Engineer: The target is a PRD domain-containing protein from Bacillales.

Target sequence: MDTLLERLEILEKSNVITENAKAICSKVIEQFVDEENASRYSMLITHLAMAVTRIERNETVYSPPDIIMNEVYLSSHFPAAVEKVAMIEKWMNGNFPEEERKFLYMHFVNVLSKP

Starting antibody Fv, with heavy (HC) and light (LC) chains each numbered sequentially: VH: EVQLVQSGAEVKKPGASVKVSCKASGYDITEYIMYWVRQAPGQGLEWIGEINVGKRRTNFNEKFKSRATLTVDTSTSTAYLELSSLRSEDTAVYYCARLSYEDYWGQGTLVTVSS VL: DIQMTQSPSSLSASVGDRVTITCKASQNIHYFLAWFQQKPGKAPKGLIYSATSLESGVPSRFSGSGSGTDFTLTISSLQPEDFATYYCQQDYNNKITFGQGTKVEIK

Folding the sequences together gives this model.
């Protein structure tokens, strides 16, 4: 918990992420993260901060490989991942581009697959 | 369909406590924050606090922190607000709400505090 | 605490009028602003989230604009069902505050 917030603070102060990206990630931490799952969320939170920052800076990414996304879409956790990404979009000014949404689905499926 | 159904109106004397219930249906109460808001007659909306049962976290407006208790019984999908040491200015309609993703509000519970 | 100040506190308008309501935050809240509609005797209803996005089922005559500290709710052509009280709400710092409300009445 504190390590995730400390990392976000460092990234924002060094202008690697925007203040809005830090604020959105803080909401995600409040909503989804506890002491038991904090380490599993580390990669997702960092990726989310970068994704929001890329969107604000009008930057793009390549989609994840189709073979990986096919596994994500078949996961029993995919419906929950879709719902969680939709919740995050409610804090955004706009929606994630599809490429960014795919990465977030991948991260959420991975996090939700582990106890 | 998501519904929040609250307990009926209460009349209390100053110094008493009140416990308002909010039964959630159509979703998993542990996946979303439950908010509590009140509205005194002819006045605006005032946030009391929130409970994230899945993350075992409560957060309060400082005004209510010493007198308010938020709990959830997950077996009945019912949230509770208990407000102690009631005063006449606590006369209000009390609402439970889910304000994430889709906004849902209970119908409100009138609590009248009179001497 | 972040204070939310709405203007005006009330207004009178006719069906078909363009209505604007403003909300000012005491500090930068980015896009963490929502607008709610409340009719007498009813619970509030969400209209706008993230400052500018319409909630599902909300008529397109409603729009939100702004970011940072200054926000506006606009009703482009007021309808009879729009006579209500409107509230802005911030959720930036994990502590919710509401504006004091704006009552829209028929002229």
């Amino acid at each position: 918990m504190d390590t995730l917030l400390e990392r976000l603070e460092i990234l924002e102060k060094s202008n690697v992420i925007t203040e809005n990206a830090k604020a959105i990630c803080s909401k995600v931490i409040e909503q989804f993260v506890d002491e038991e799952n904090a380490s599993r969320y580390s990669m997702l939170i960092t990726h989310l901060a970068m994704a929001v920052t890329r969107i604000e800076r009008n930057e793009t990414v390549y989609s994840p490989p189709d073979i990986i996304m096919n596994e994500v879409y078949l996961s029993s956790h995919f419906p929950a991942a879709v719902e969680k990404v939709a919740m995050i979009e409610k804090w955004m000014n706009g929606n994630f581009p599809e490429e960014e949404r795919k990465f977030l689905y991948m991260h959420f499926v991975n996090v939700l697959s582990k106890p | 369909e998501v519904q929040l159904v609250q307990s009926g109106a209460e009349v209390k004397k100053p110094g008493a406590s009140v416990k308002v219930s909010c039964k959630a249906s159509g979703y998993d109460i542990t996946e979303y924050i439950m908010y509590w808001v009140r509205q005194a007659p002819g006045q605006g909306l005032e946030w009391i606090g929130e409970i994230n049962v899945g993350k075992r976290r409560t957060n309060f407006n400082e005004k209510f922190k010493s007198r308010a208790t938020l709990t959830v019984d997950t077996s009945t999908s019912t949230a509770y607000l208990e407000l102690s040491s009631l005063r006449s200015e606590d006369t209000a309609v009390y609402y439970c709400a889910r304000l994430s993703y889709e906004d849902y509000w209970g119908q409100g519970t009138l609590v009248t505090v009179s001497s | 605490d972040i204070q939310m100040t709405q203007s005006p506190s009330s207004l009178s308008a006719s069906v078909g009028d363009r209505v604007t309501i403003t909300c000012k935050a005491s500090q930068n809240i980015h896009y963490f602003l929502a607008w709610f509609q409340q009719k007498p005797g009813k619970a509030p209803k969400g209209l706008i989230y993230s400052a500018t996005s319409l909630e599902s089922g909300v008529p397109s005559r409603f729009s939100g604009s702004g970011s940072g500290t200054d926000f506006t709710l606009t009703i482009s052509s007021l309808q009879p069902e729009d006579f209500a009280t409107y509230y802005c709400q911030q959720d930036y710092n994990n502590k919710i505050t509401f504006g004091q409300g704006t009552k829209v009445e028929i002229k």

Analyst: All the structures and binding effects here are computed predictions, not laboratory measurements.

Engineer: Consider LC H30Y with LC T52S. Does the pair raise, lower, or preserve binding?

Analyst: It is predicted to lower it, so the starting design remains the baseline. LC Y30 keeps the histidine's contacts with target E19 and N20 and adds a hydrogen bond to E19. But LC S52 only grazes target N93, losing the threonine's hydrogen bond. That loss may outweigh the gain, though neither swap is isolated.

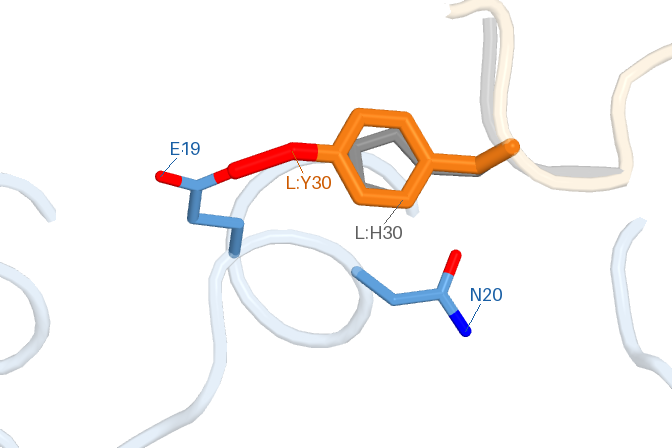
LC H30Y beside target E19 and N20, with the old side chain gray, the new one orange and target residues blue. In every panel, a dashed line is a polar contact in that particular model; the discussion ignores those that don't recur across predictions.

Engineer: Say what HC Y101D with LC N94Y does to the interaction.

Analyst: It loosens the predicted interaction greatly, and both are dropped. HC Y101 lies against target A86, M87 and K90, and LC N94 against target E30. The variant cannot be placed reliably, so its contacts are unknown. Aspartate may suit the nonpolar A86 and M87 poorly, but the bulkier LC residue could also be responsible.

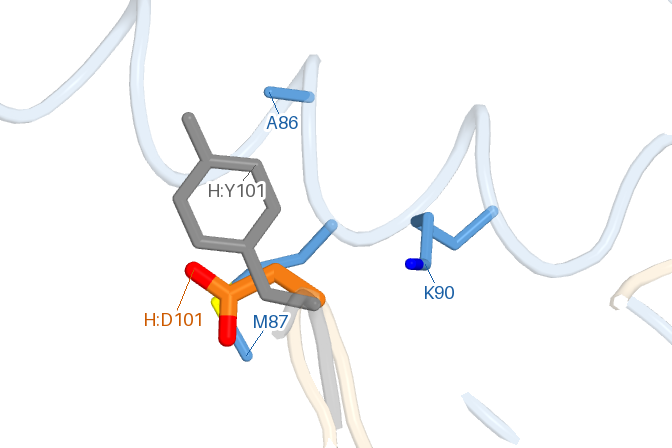
HC Y101D with target A86, M87 and K90.

Engineer: Tell me whether HC L99Y with LC S53K affects binding.

Analyst: It seems to: predicted binding improves, and this becomes the baseline. Neither old residue touches the target consistently. HC Y99, in CDR-H3, now reaches target Q31, M87 and K90 and hydrogen-bonds to W91. LC K53, in CDR-L2, bonds to target N95 and the backbone of E89 and G94. LC D91 also gains a salt bridge to target K90. Engaging idle positions probably offsets some lost HC contacts, though the credit can't be divided here.

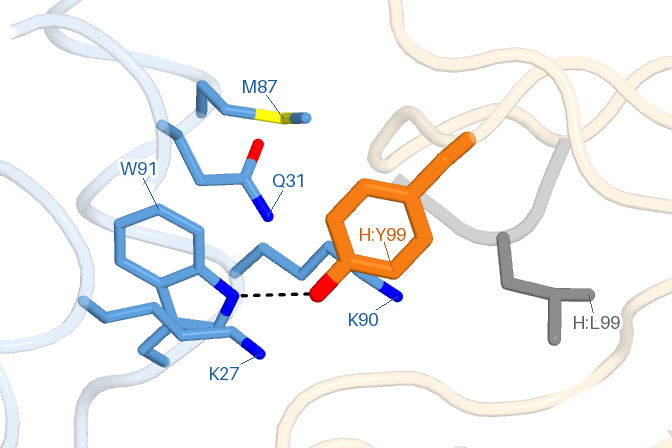
HC L99Y with target K27, Q31, M87, K90 and W91.

Engineer: If we swap in HC I33V and LC D91Y, does the binder hold on any differently?

Analyst: Yes, it is predicted to lose much of its hold, so we keep neither. The shorter HC V33 largely withdraws from target Q31. LC Y91 meets target W91 and the K90 backbone, but cannot form the aspartate's salt bridge to K90. HC Y99 also slips off target M87 and K90. Either swap could be at fault.

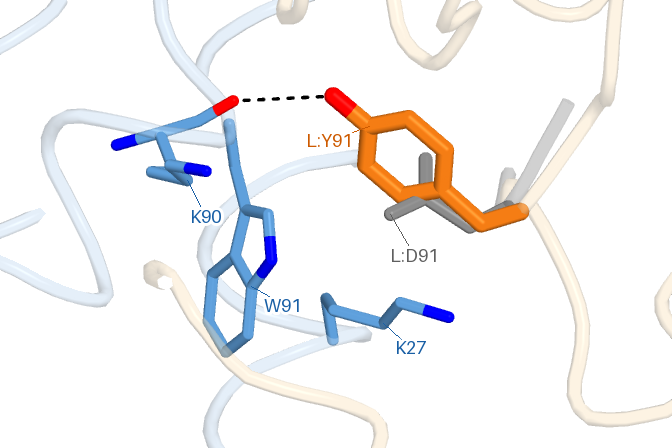
LC D91Y with target K27, K90 and W91.

Engineer: Would LC F32I bind weaker than the baseline, or stronger?

Analyst: Much weaker, by prediction, so phenylalanine stays. Its ring spans target A23, I24, K27 and W91, whereas isoleucine reaches only K27 and W91. HC Y99 loses target M87 and K90, and LC D91 switches its salt bridge from target K90 to K27. A broad, flat ring seems to seat this region better than a branched chain.

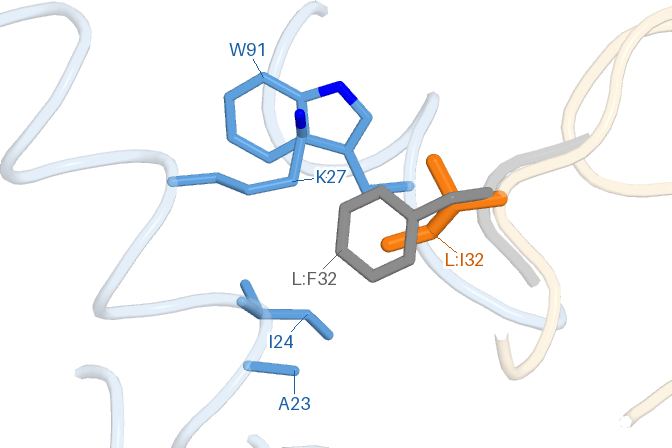
LC F32I with target A23, I24, K27 and W91.

Engineer: Is LC Y31F expected to increase affinity?

Analyst: No; little change is expected, and the baseline stands. Phenylalanine still rests against target M92 and N93, giving up only the hydrogen bond to N93. The hydroxyl appears dispensable, perhaps because water can satisfy that target loop equally well.

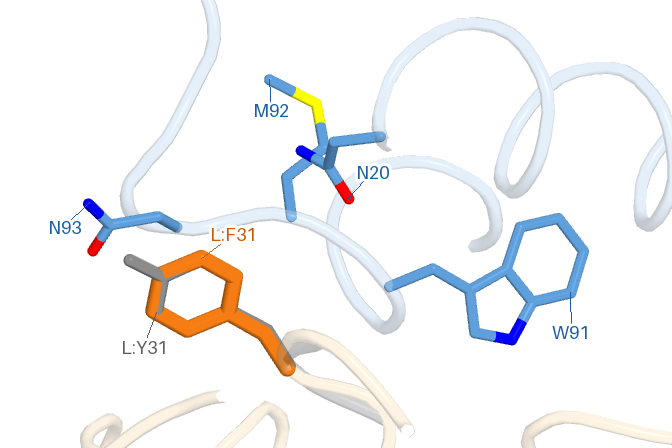
LC Y31F with target N20, W91, M92 and N93.

Engineer: Consider LC N93S. Does it raise, lower, or preserve binding?

Analyst: It raises predicted binding and joins the baseline. Both residues hydrogen-bond to target K27 through their own backbone. Nearby, contact with target A23 passes from LC Y92 to LC H30. Serine may let CDR-L3 settle differently, but the contacts don't really explain the gain.

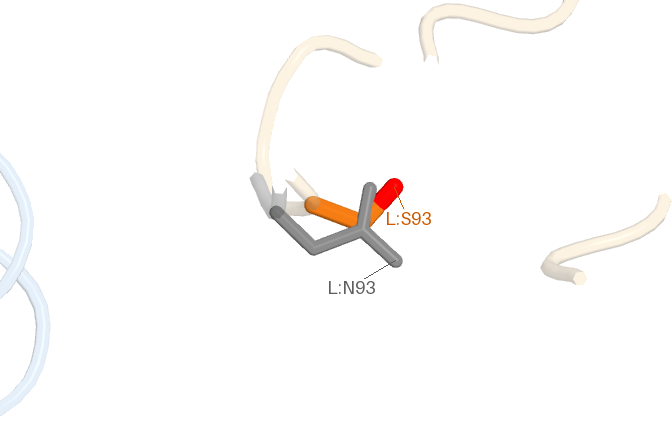
LC N93S, with no target residue close enough to be drawn.

Engineer: Say what HC V53I with LC D91Y does to the interaction.

Analyst: It loosens it sharply in the model, and neither carries forward. HC position 53 has no lasting target contact with either residue. LC Y91 again trades the salt bridge to target K90 for contact with its backbone and with W91. LC E55 picks up a bridge to that lysine, apparently without compensating. Suspicion falls on LC D91Y.

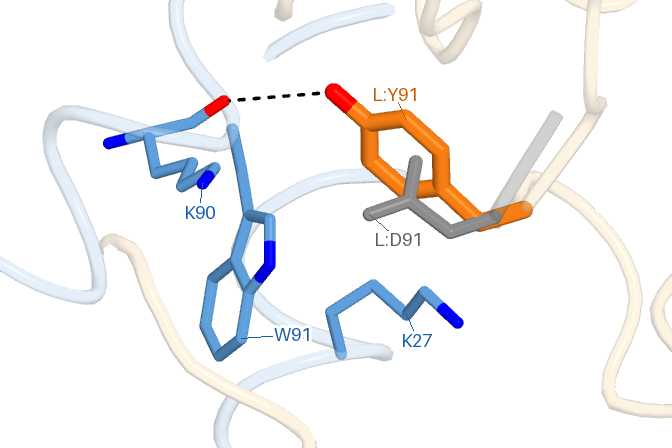
LC D91Y with target K27, K90 and W91.

Engineer: Tell me whether LC E55D with LC D91Y affects binding.

Analyst: It seems to: predicted binding weakens greatly, so the baseline is unchanged. LC position 55 stays clear of the target before and after. LC Y91 leans on target K90 and W91, while HC D103 takes over the salt bridge to K90. An acid elsewhere seems a poor substitute for LC D91.

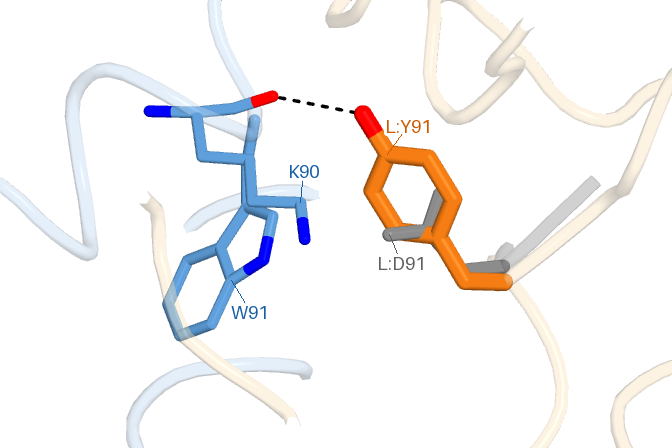
LC D91Y with target K90 and W91.

Engineer: If we swap in LC D91Y alone, does the binder hold on any differently?

Analyst: Yes, its modelled hold is far weaker, so aspartate stays. The backbone bond to target K27 survives, but the salt bridge to K90 goes, and HC Y99 loses target Q31 and K90. This swap is enough to cause a large drop, plausibly through lost charge, added bulk, or both.

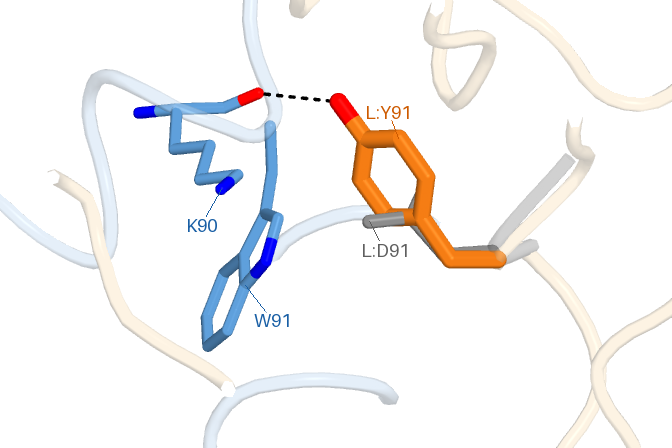
LC D91Y with target K90 and W91.

Engineer: Would HC Y101P with LC E55D bind weaker than the baseline, or stronger?

Analyst: Stronger, the prediction says, and both enter the baseline. HC P101 gives up tyrosine's hydrogen bond to target E83 but still covers A86, M87 and K90. Next door, the HC S100 backbone gains a bond to target K90. LC D55, like the glutamate, makes no persistent contact. Proline may stiffen CDR-H3 in a useful shape, although its contribution isn't isolated.

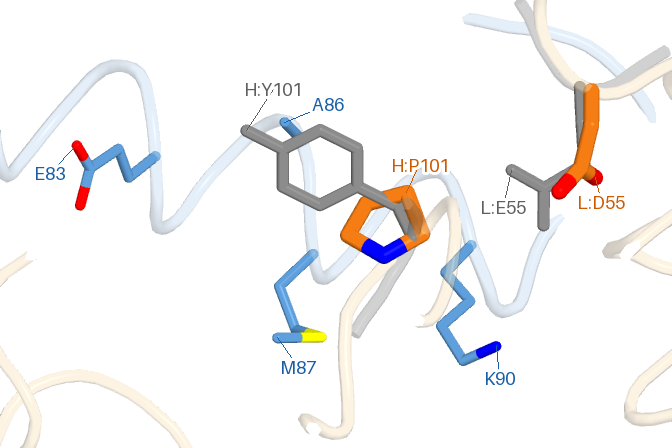
HC Y101P and LC E55D with target E83, A86, M87 and K90.

Engineer: Is HC Y99N expected to increase affinity?

Analyst: No; a large decrease is expected, and tyrosine stays. Asparagine offers only a backbone bond to target K90, abandoning Q31, M87 and W91. HC S100 and HC P101 lose their K90 contacts too. It is probably too short to fill the space between these target helices.

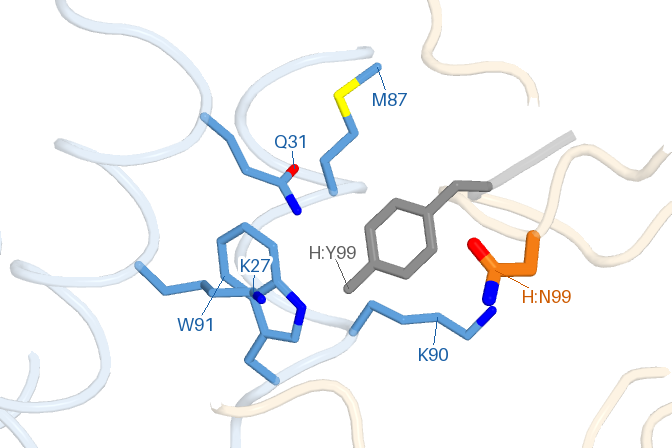
HC Y99N with target K27, Q31, M87, K90 and W91.

Engineer: Consider HC S100T. Does it raise, lower, or preserve binding?

Analyst: It lowers predicted binding substantially, so we keep serine. Threonine merely brushes target M87, and the backbone bond to K90 disappears. LC S50 also loses its packing against that lysine. The extra methyl branch may disturb the loop's shape, which shows how a side chain could matter even when the contact comes from the backbone.

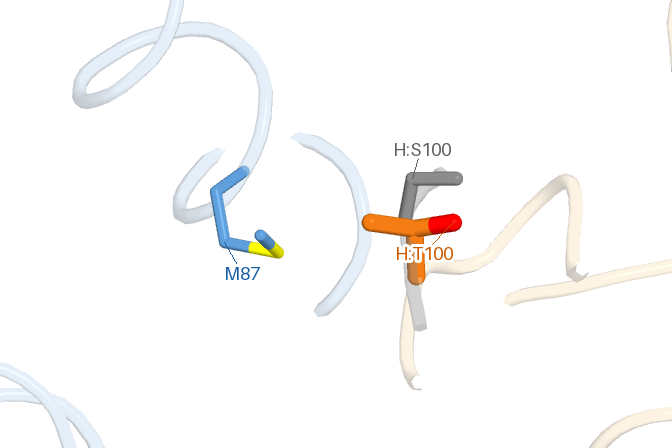
HC S100T with target M87.

Engineer: Say what HC Y32N with HC K55R does to the interaction.

Analyst: Nothing notable; the predicted interaction holds, and the baseline stands. HC N32 loses the hydrogen bond to target E83 and most contact with M87. HC R55 stays along the target's V33 and D34 loop, shifts its hydrogen bonding to the target F32 backbone, and forms a salt bridge with D34. The swaps might cancel, or both might matter little.

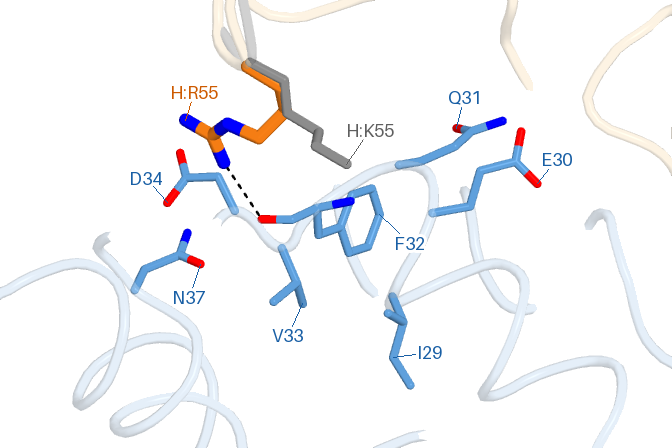
HC K55R with target I29, E30, Q31, F32, V33, D34 and N37.

Engineer: Tell me whether LC Y31F with LC D91N affects binding.

Analyst: It seems to: modelled binding weakens severely, and both are dropped. LC F31 keeps target N93 and exchanges M92 for N20. LC N91 loses the salt bridge to target K90, and HC Y99 comes off M87 and K90. Since LC Y31F alone was neutral on an earlier baseline, LC D91N is the likelier cause. Asparagine is about aspartate's size, which points to the charge.

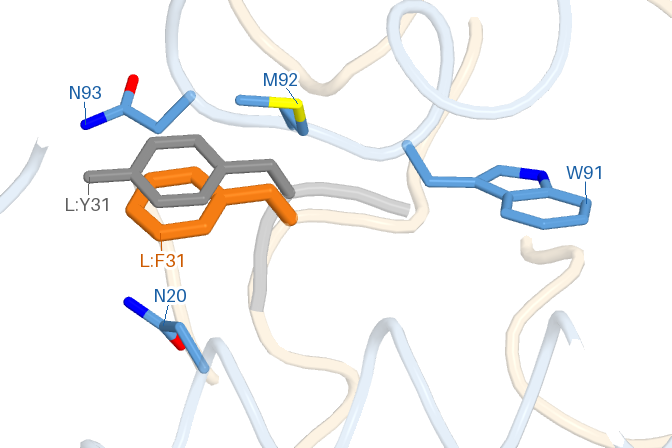
LC Y31F with target N20, W91, M92 and N93.

Engineer: If we swap in LC H30Q, does the binder hold on any differently?

Analyst: Not really; the prediction is about the same, and histidine stays. Glutamine still touches target N20, but loses the hydrogen bond there and the contacts with E19 and A23. LC F32 regains target I24. Histidine's particular contacts seem to add little.

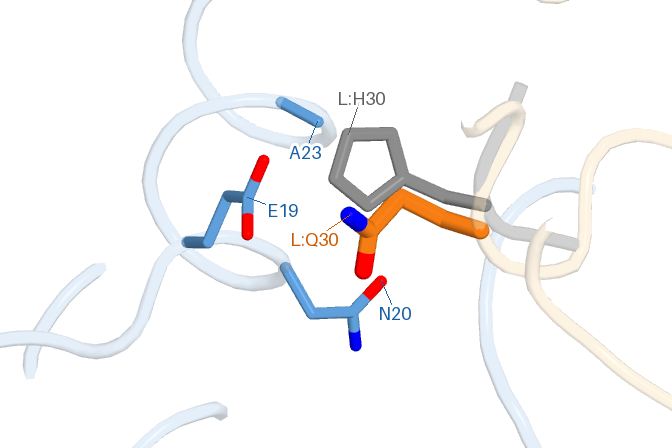
LC H30Q with target E19, N20 and A23.

Engineer: Would HC Y99F bind weaker than the baseline, or stronger?

Analyst: Far weaker, as computed, so it isn't kept. Without the hydroxyl, the hydrogen bond to target W91 vanishes, and the ring leaves Q31 and M87, only skimming K90. LC D91 bonds to target W91 instead. Unlike the hydroxyl of LC Y31, this one appears to anchor its ring.

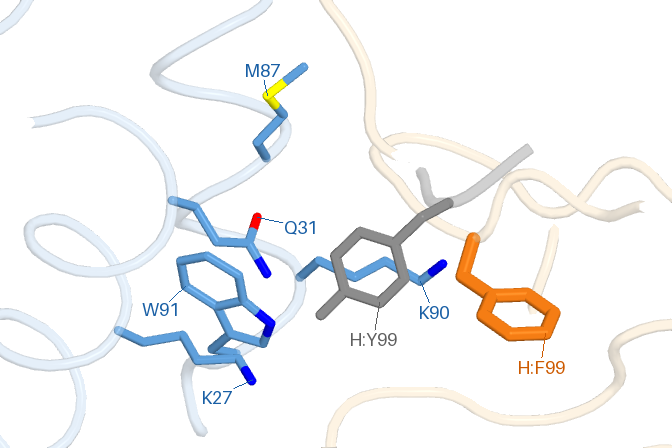
HC Y99F with target K27, Q31, M87, K90 and W91.

Engineer: Is HC Y99E with LC Y31F expected to increase affinity?

Analyst: No; a steep decrease is expected, and the baseline stands. Glutamate holds none of tyrosine's target contacts, even with the positive K90 nearby. LC F31 keeps target N93 but loses M92. Given the earlier single swaps, losing HC Y99 is the probable cause.

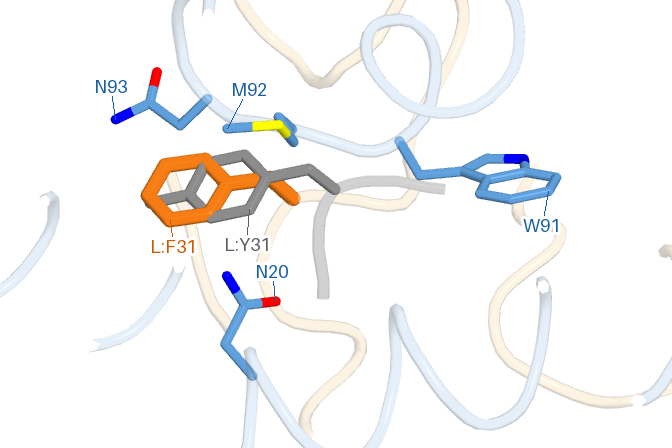
LC Y31F with target N20, W91, M92 and N93.

Engineer: Which design is best overall?

Analyst: The one carrying HC L99Y and Y101P with LC S53K, E55D and N93S. It is predicted to bind far better than the start, with a confidently modelled interface.

Its sequence: VH: EVQLVQSGAEVKKPGASVKVSCKASGYDITEYIMYWVRQAPGQGLEWIGEINVGKRRTNFNEKFKSRATLTVDTSTSTAYLELSSLRSEDTAVYYCARYSPEDYWGQGTLVTVSS VL: DIQMTQSPSSLSASVGDRVTITCKASQNIHYFLAWFQQKPGKAPKGLIYSATKLDSGVPSRFSGSGSGTDFTLTISSLQPEDFATYYCQQDYSNKITFGQGTKVEIK

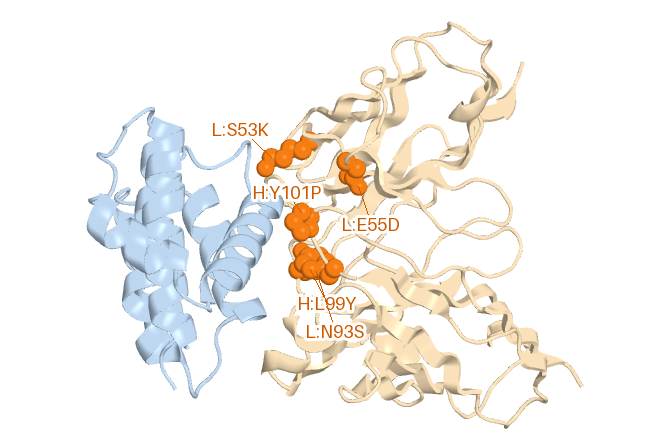
The final complex, with the target pale blue, the binder pale orange and side chains that differ from the start as orange spheres.

Engineer: What does this target want from a binder?

Analyst: The predictions favor a close fit around target K27, Q31, M87, K90 and W91. That means tyrosine at HC 99, with both ring and hydroxyl, a small acid at LC 91 to pair with K90, and a flat aromatic ring at LC 32. They favor serine at HC 100 and LC 93. Proline at HC 101 and lysine at LC 53, which reaches the target's G94 loop, also feature, though each arrives with another swap.

There appears to be more freedom at LC 30, which accepts glutamine, and LC 31, which can spare its hydroxyl. The predictions argue against removing the charge at LC 91, replacing HC Y99, or putting branched side chains at HC 100 or LC 32. New contacts elsewhere do not appear to make up for disturbing that core.